The target is a YcfA family protein from Cyanophyceae.

Target sequence: MPKKIRELKSMLLKAGFTYRPAKGSHTVWIHELLPELPLTIAGKDGDDAKLYLEKEVKQRLKKLEELK

Starting nanobody, numbered sequentially along its chain: EVQLVESGGGLVQPGGSLRLSCAASGFSFDDYQMSWVRQAPGKGLEWVATISAKGRYKDYVDSVQGRFTISRDNAKKSLYLQMNSLRAEDTAVYYCARDVFYDDDDDLYFEKRGQGTLVTVSS

Predicted starting complex, target first:
Amino acid sequence: MPKKIRELKSMLLKAGFTYRPAKGSHTVWIHELLPELPLTIAGKDGDDAKLYLEKEVKQRLKKLEELK
Amino acid sequence: EVQLVESGGGLVQPGGSLRLSCAASGFSFDDYQMSWVRQAPGKGLEWVATISAKGRYKDYVDSVQGRFTISRDNAKKSLYLQMNSLRAEDTAVYYCARDVFYDDDDDLYFEKRGQGTLVTVSS
Repeated sequence: MPKKIRELKSMLLKAGFTYRPAKGSHTVWIHELLPELPLTIAGKDGDDAKLYLEKEVKQRLKKLEELK
Repeated sequence: EVQLVESGGGLVQPGGSLRLSCAASGFSFDDYQMSWVRQAPGKGLEWVATISAKGRYKDYVDSVQGRFTISRDNAKKSLYLQMNSLRAEDTAVYYCARDVFYDDDDDLYFEKRGQGTLVTVSS
């Protein structure tokens, strides 16, 4: 079952990401330890996330774990 | 209940400085990123700056980059905006907010919890 956009945002928040608003109903997410990897998320919180977005979120969470 | 109370606005000449404060209560302040937004007379809302929950990451709209500094004191449950080199276009009511987003029509929205604080930059 695909994750919802809100679930991915919740995972990013729990991992210490910060976001800012961006036009077009986008948000830009960044973690201070990964300044080179901003992530722009489009779509409503209730929408199903596309596979590429799930992959991008997982990659960032994996990189953060590697920095421990 | 969630409360956010803005203060520190006033009348200032171009090139001047002001420091805005936002006192927070009714929620776990240090778990939330915070933002400043502003509304110039007769204009829509504009996002100004965001600071991460722990204060280590900050981002600003291009027009204030290098002039404004967002900061927070989690022990005092307070958010700050230091505004230097003020210009007439910075004249606005300033609000602090937790969540800020653009809708499909590119209108900025946030849950207004305080009355804001007026900054007037005029000769």

All structures, and the direction of every shift in binding, are computational predictions that have not been checked by measurement.

The first candidate changes the binder's arginine 56 to threonine in CDR2, and aspartate 99 to threonine and leucine 108 to tyrosine in CDR3. It greatly underperforms the starting design in silico. The original side chains form a salt bridge with target Glu32, a hydrogen bond to target Tyr19 and a contact with target Pro21, respectively. The variant cannot be placed reliably on the target, and no single change can be blamed. The starting design remains the current lead.

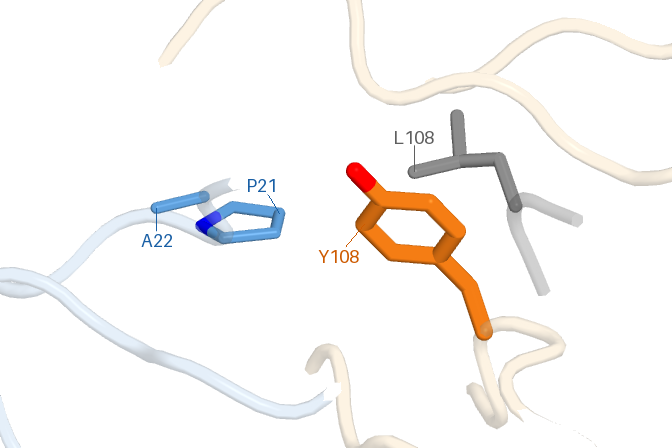
Leucine 108 to tyrosine beside target Pro21 and Ala22, with the old side chain gray, the new one orange and target residues blue. Throughout, dashed lines are the polar contacts of just the one model drawn; the description keeps to bonds found in a majority of the models.

Changing serine 52 to methionine in CDR2 is predicted to destabilize the complex severely. The small serine rests against target Thr18, while the methionine variant has no dependable modelled position. There may be too little room here for a long side chain, and serine stays.

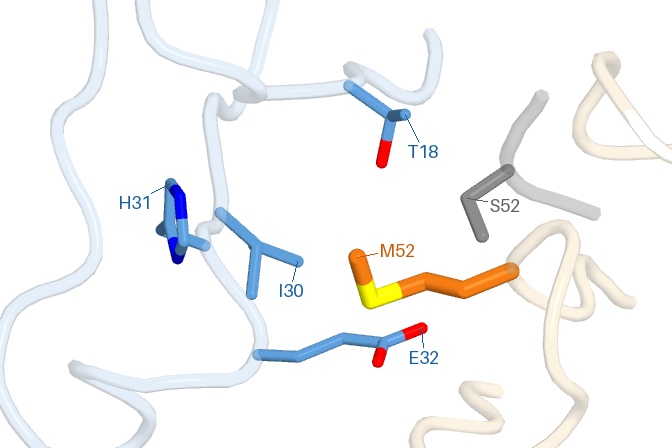
Serine 52 to methionine, with target Thr18, Ile30, His31 and Glu32.

With tyrosine 57 changed to arginine, also in CDR2, the binder underperforms the current lead in silico by a wide margin. The tyrosine lies against target Thr18 and Ile30. No trustworthy structure emerges for arginine, but its charged tip is plausibly a poor match for this largely nonpolar patch. The change is dropped.

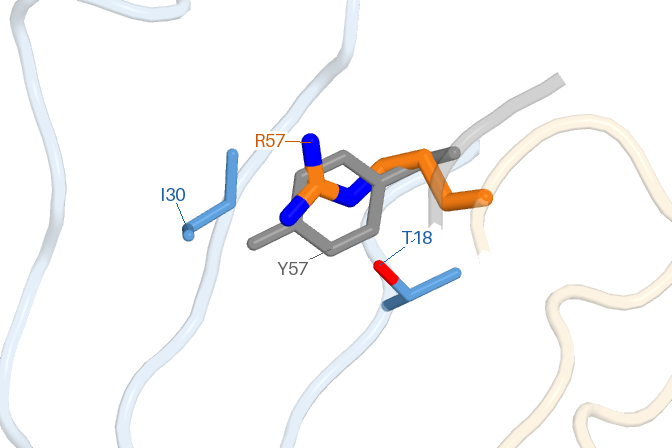
Tyrosine 57 to arginine, with target Thr18 and Ile30.

The next candidate changes aspartate 106 to glycine in CDR3 and outperforms the current lead in silico. The aspartate contacts target Lys23 and hydrogen-bonds to the backbone of target Gly24, whereas glycine uses its own backbone to bond to target Ser25. Contacts shift along the loop. Binder Val100 gains a backbone hydrogen bond to target Tyr19 as binder Asp99 loses its bond to that residue. Binder Tyr102 trades packing against target Ala22 and Lys23 for packing against Ser25 and a hydrogen bond to the Ala22 backbone. Glycine's flexibility probably lets the loop settle differently, and the change is carried forward.

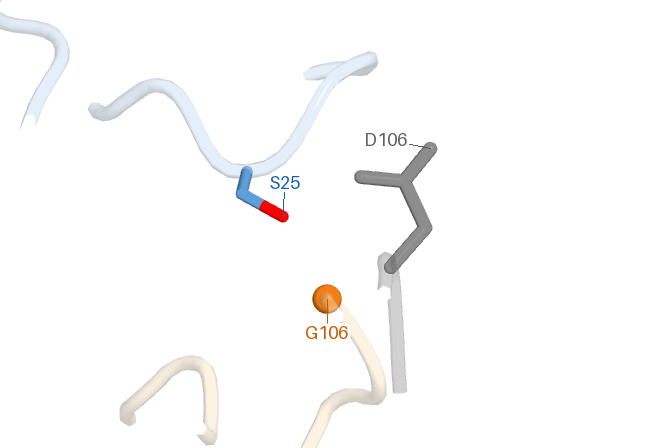
Aspartate 106 to glycine near target Ser25, with the old binder laid onto the new pose.

Together, tyrosine 57 to phenylalanine and aspartate 59 to glutamate in CDR2 and tyrosine 102 to tryptophan in CDR3 are predicted to destabilize the complex greatly. Each looks conservative, but all alter working contacts: binder Tyr57 with target Thr18 and Ile30, binder Asp59 in a salt bridge with target Arg20, and binder Tyr102 with target Pro21, Ala22 and Ser25. The new arrangement is too uncertain to show which suffers, and none is kept.

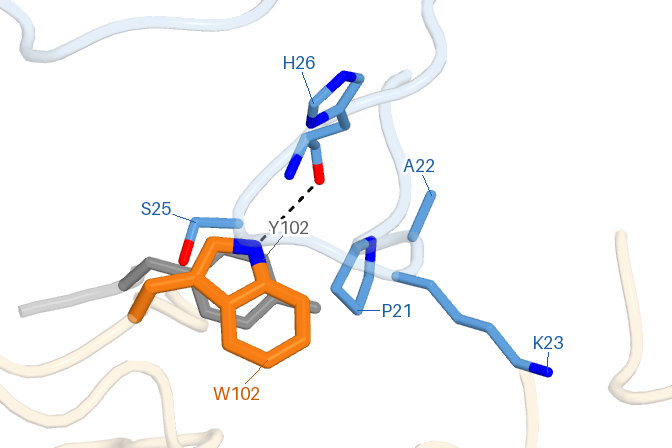
Tyrosine 102 to tryptophan, with target Pro21, Ala22, Lys23, Ser25 and His26.

Another candidate combines arginine 56 to lysine, aspartate 59 to threonine, tyrosine 102 to tryptophan and aspartate 104 to glycine. It underperforms heavily in silico and is set aside. Threonine lacks the charge that pairs with target Arg20, and tryptophan lacks tyrosine's hydroxyl, while binder Asp104 in CDR3 has only a glancing contact with target Lys44 to lose. Without a credible bound structure, the cause stays open.

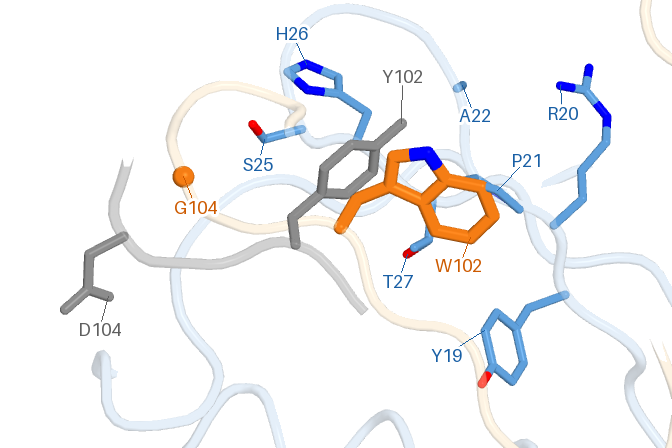
Tyrosine 102 to tryptophan and aspartate 104 to glycine, laid onto the earlier design's pose, with target Tyr19 to Ala22 and Ser25 to Thr27.

On its own, aspartate 104 to leucine is predicted to destabilize the complex. Both side chains merely graze target Lys44, so the contacts do not explain the loss. A negative charge near that lysine may help even without a steady salt bridge. The current lead keeps aspartate.

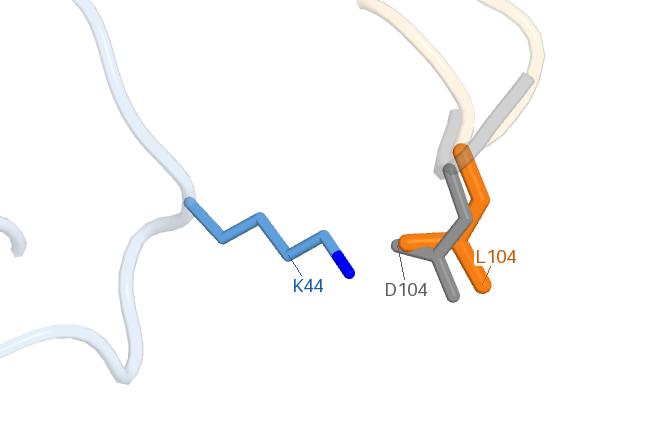
Aspartate 104 to leucine, with target Lys44.

Changing arginine 56 to lysine, tyrosine 57 to alanine, aspartate 99 to valine and tyrosine 102 to serine gives a candidate that greatly underperforms in silico. Its placement on the target is unresolved. Removing both aromatic rings would be expected to strip packing from target Ile30 and Pro21, although their share of the loss is not isolated. The current lead stands.

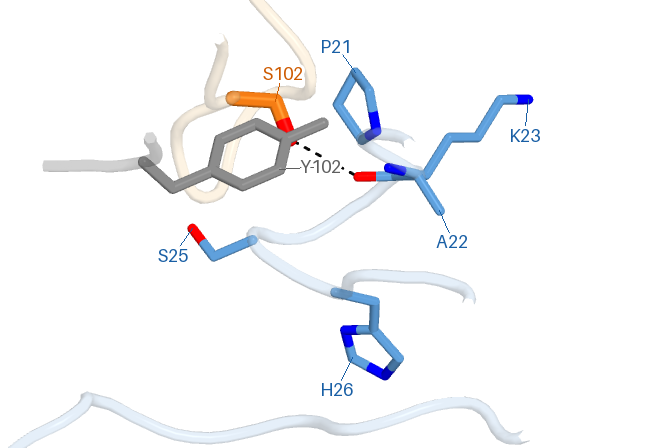
Tyrosine 102 to serine, with target Pro21, Ala22, Lys23, Ser25 and His26.

In CDR1, aspartate 30 to serine leaves the predicted stability of the complex about the same. Neither residue makes a lasting contact with the target, which fits the neutral result. The change is not adopted here.

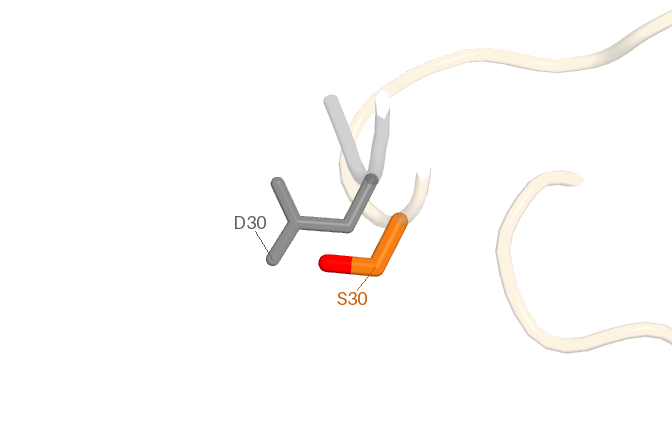
Aspartate 30 to serine, with no target residue close enough to draw.

Valine 100 to leucine, in CDR3, is predicted to stabilize the complex. The backbone hydrogen bond to target Tyr19 persists, and the longer side chain now reaches target Pro21. Proline's ring offers a nonpolar surface, so added hydrophobic packing is the likely benefit. Leu100 joins Gly106 in the current lead.

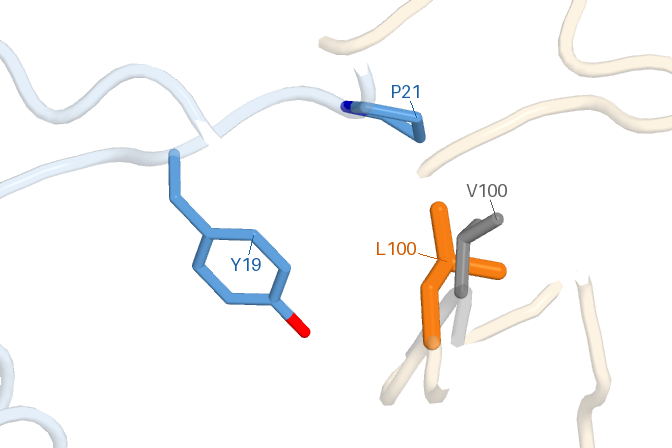
Valine 100 to leucine, with target Tyr19 and Pro21.

A candidate changing threonine 50 to tyrosine in CDR2 underperforms drastically in silico. Threonine sits just within reach of target Thr18, Tyr19 and Arg20. The variant yields no reliable complex, perhaps because a bulky ring cannot fit against this target strand. Threonine is retained.

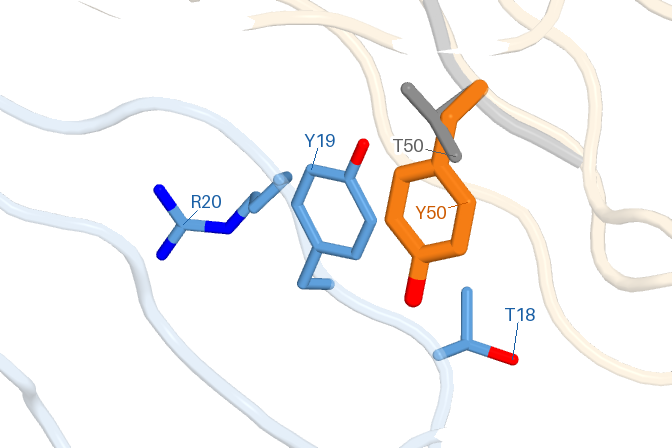
Threonine 50 to tyrosine, laid onto the earlier design's pose, with target Thr18, Tyr19 and Arg20.

When tyrosine 102 is changed to proline, the binder underperforms the current lead in silico. Proline touches target Ser25 and Thr27 but gives up target Pro21 and the hydrogen bond to the Ala22 backbone. Binder Gly106 also loses its bond to target Ser25, though binder Asp104 gains packing against target Lys44. The new contacts apparently do not repay the loss of the aromatic ring and the hydrogen bonds, so tyrosine stays.

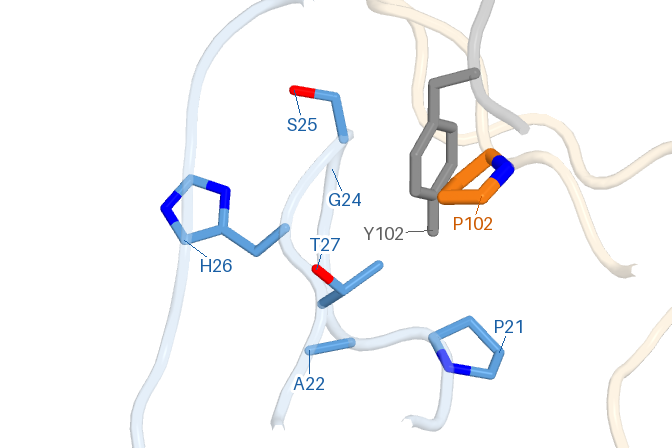
Tyrosine 102 to proline, with target residues including Pro21, Ala22, Ser25 and Thr27.

The combination of glutamine 33 to valine, tyrosine 57 to phenylalanine and glycine 106 to threonine is predicted to destabilize the complex strongly. Binder Gln33, in CDR1, lies against target Thr18 and Tyr19 and hydrogen-bonds to the Tyr19 backbone, which a valine side chain cannot do. The other changes alter residues facing target Ile30 and Ser25. No convincing structure is available to separate these effects, and all are discarded.

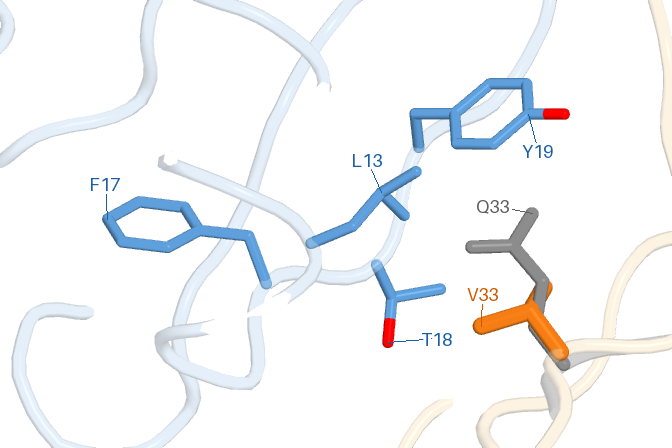
Glutamine 33 to valine, laid onto the earlier design's pose, with target Leu13, Phe17, Thr18 and Tyr19.

Next come arginine 56 to serine, leucine 100 to tryptophan and glycine 106 to arginine. This candidate greatly underperforms in silico and is not kept. Serine hydrogen-bonds to target Glu32, tryptophan spreads across target Tyr19, Arg20, Pro21 and Thr27, and binder Asp104 gains packing against target Lys44. However, the new arginine touches target Ser25 without glycine's backbone bond, binder Tyr102 loses its bond to target Ala22, and binder Leu108 leaves target Pro21. Broader contact at one position can come with losses across the loop.

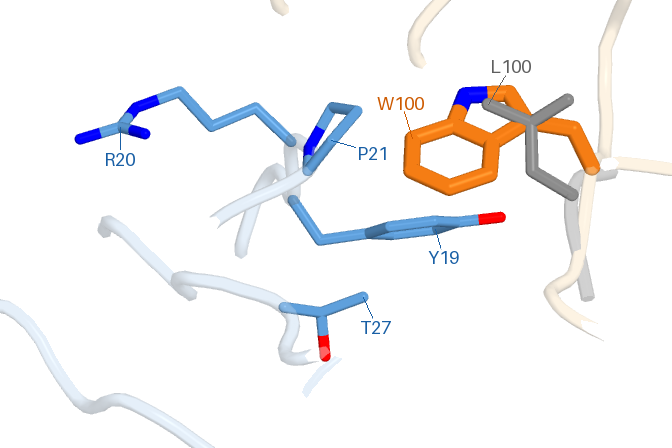
Leucine 100 to tryptophan, with target Tyr19, Arg20, Pro21 and Thr27.

Tested alone, glycine 106 to threonine is predicted to destabilize the complex severely. The backbone hydrogen bond to target Ser25 survives, so the contacts offer no explanation. Since aspartate also fares worse than glycine here, the loop may need a backbone shape or a close fit that a side chain hinders. Glycine remains.

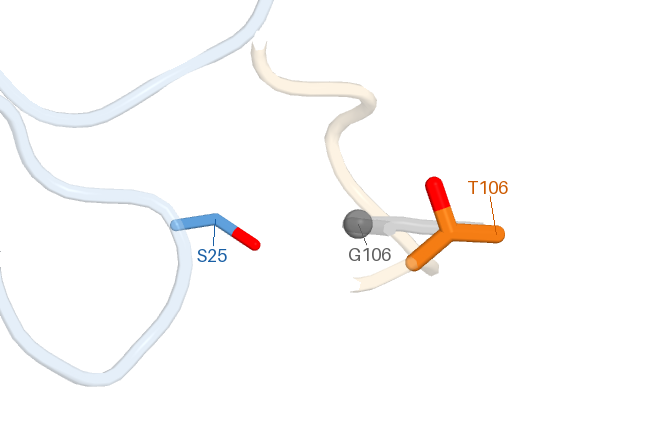
Glycine 106 to threonine, with target Ser25.

Within CDR3, a candidate changes aspartate 99 to glycine, aspartate 107 to glutamate and phenylalanine 110 to alanine. It outperforms the current lead in silico, and all three changes are carried forward. Binder position 99 only brushes target Tyr19 before and after, and positions 107 and 110 have no persistent target contact. Binder Arg56 loses its packing against target Glu32 but keeps the salt bridge. These contacts do not account for the gain, which may arise within the loop itself.

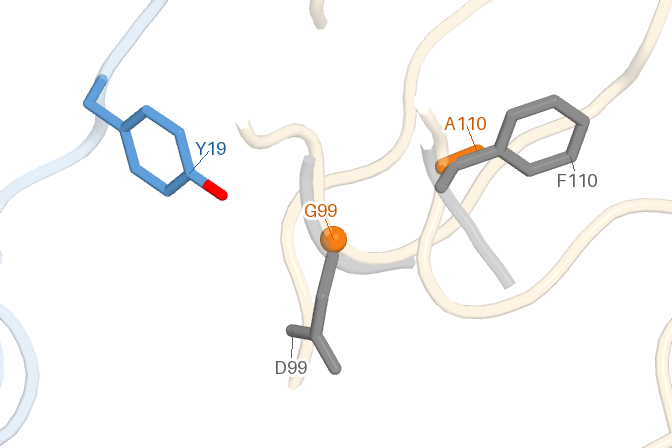
Aspartate 99 to glycine and phenylalanine 110 to alanine, with target Tyr19.

Arginine 56 to lysine, aspartate 59 to glutamate and aspartate 104 to tyrosine are jointly predicted to destabilize the complex by a large margin. Lysine scarcely reaches target Glu32, and that salt bridge disappears. Glutamate preserves the bridge to target Arg20, while tyrosine adds packing and a backbone hydrogen bond to target Lys44. Conserving a charge evidently need not conserve its contact, although the loss cannot be assigned to one change. The current lead is unchanged.

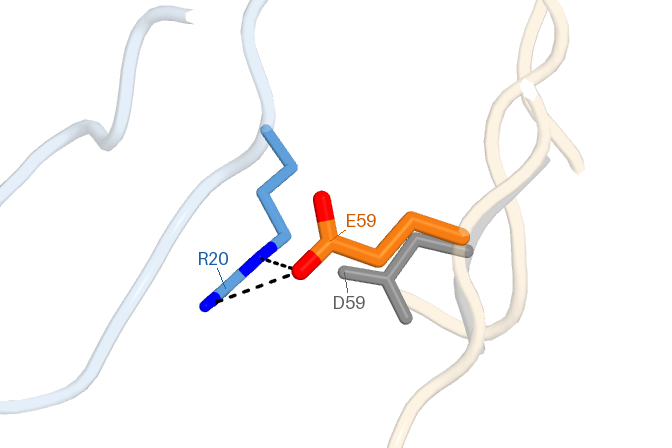
Aspartate 59 to glutamate, with target Arg20.

With arginine 56 changed to tyrosine, the binder roughly matches the current lead in silico. The salt bridge to target Glu32 gives way to packing against the same residue, suggesting that a positive charge is not essential here. Arginine is retained.

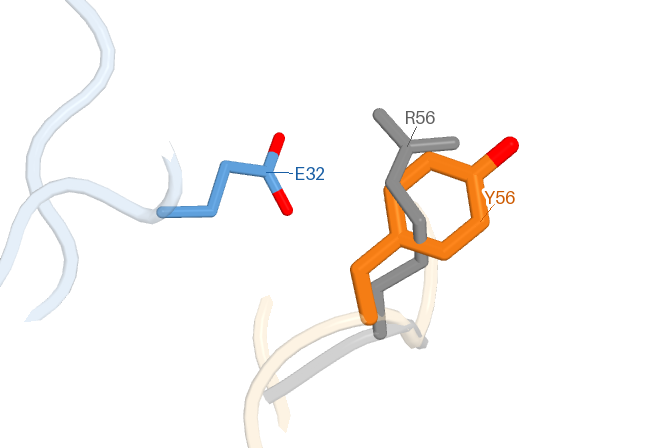
Arginine 56 to tyrosine, with target Glu32.

A further candidate changes aspartate 30 to serine and tyrosine 32 to histidine in CDR1, tyrosine 57 to isoleucine in CDR2, and phenylalanine 101 to leucine in CDR3. It outperforms the current lead in silico and replaces it. Isoleucine keeps the contact with target Ile30 and exchanges target Thr18 for Glu32. Binder positions 30 and 32 still make no regular target contact, and position 101 skims target Asp45 while losing a faint contact with target Tyr19. Pairing two isoleucines is chemically reasonable, but the gain belongs to the group of changes.

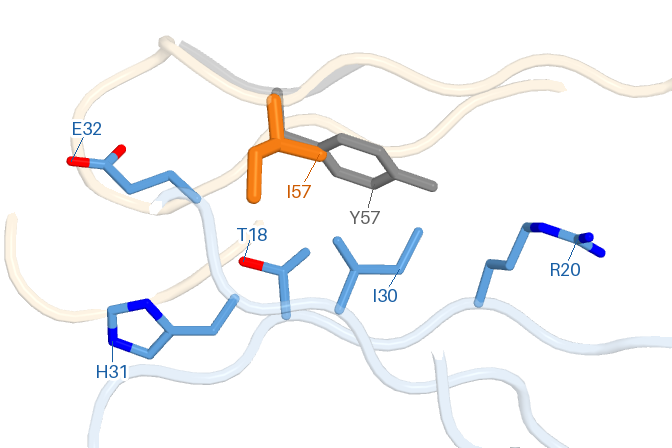
Tyrosine 57 to isoleucine, with target Thr18, Arg20, Ile30, His31 and Glu32.

This candidate is the best overall and far outperforms the starting design in silico. It differs from the start by Ser30, His32, Ile57, Gly99, Leu100, Leu101, Gly106, Glu107 and Ala110, and its interface is predicted with confidence.

Final sequence: EVQLVESGGGLVQPGGSLRLSCAASGFSFSDHQMSWVRQAPGKGLEWVATISAKGRIKDYVDSVQGRFTISRDNAKKSLYLQMNSLRAEDTAVYYCARGLLYDDDGELYAEKRGQGTLVTVSS

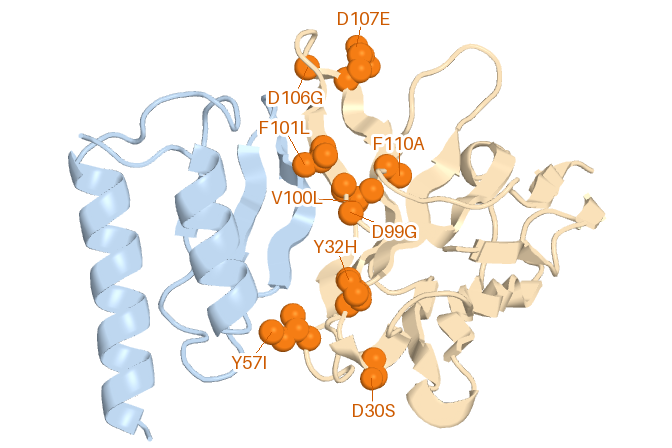
The whole final complex, with the target pale blue, the binder pale orange and side chains that differ from the start as orange spheres.

Against this target, the predictions favor a binder that covers the strand from target Thr18 to Ala22. Target Pro21 is its nonpolar center, met by the binder's framework Trp47 and by Leu100, Tyr102 and Leu108. Leucine is preferred to valine at binder position 100, and tyrosine, able both to pack and to hydrogen-bond, is preferred to proline at 102. Polar contacts surround this center: binder Gln33 and the Leu100 backbone bond to target Tyr19, and acidic binder Asp59 pairs with target Arg20, although positions 33 and 59 are never varied alone. Nearby, target Ile30 suits a hydrophobic side chain at binder position 57, and target Glu32 accepts arginine or tyrosine at 56.

The predictions also favor small residues at binder positions 50 and 52, and glycine at 106. They weigh against bulk at those sites, arginine at 57, leucine in place of aspartate at 104, and combinations that add contact while giving up CDR3's hydrogen bonds to target Ala22 and Ser25.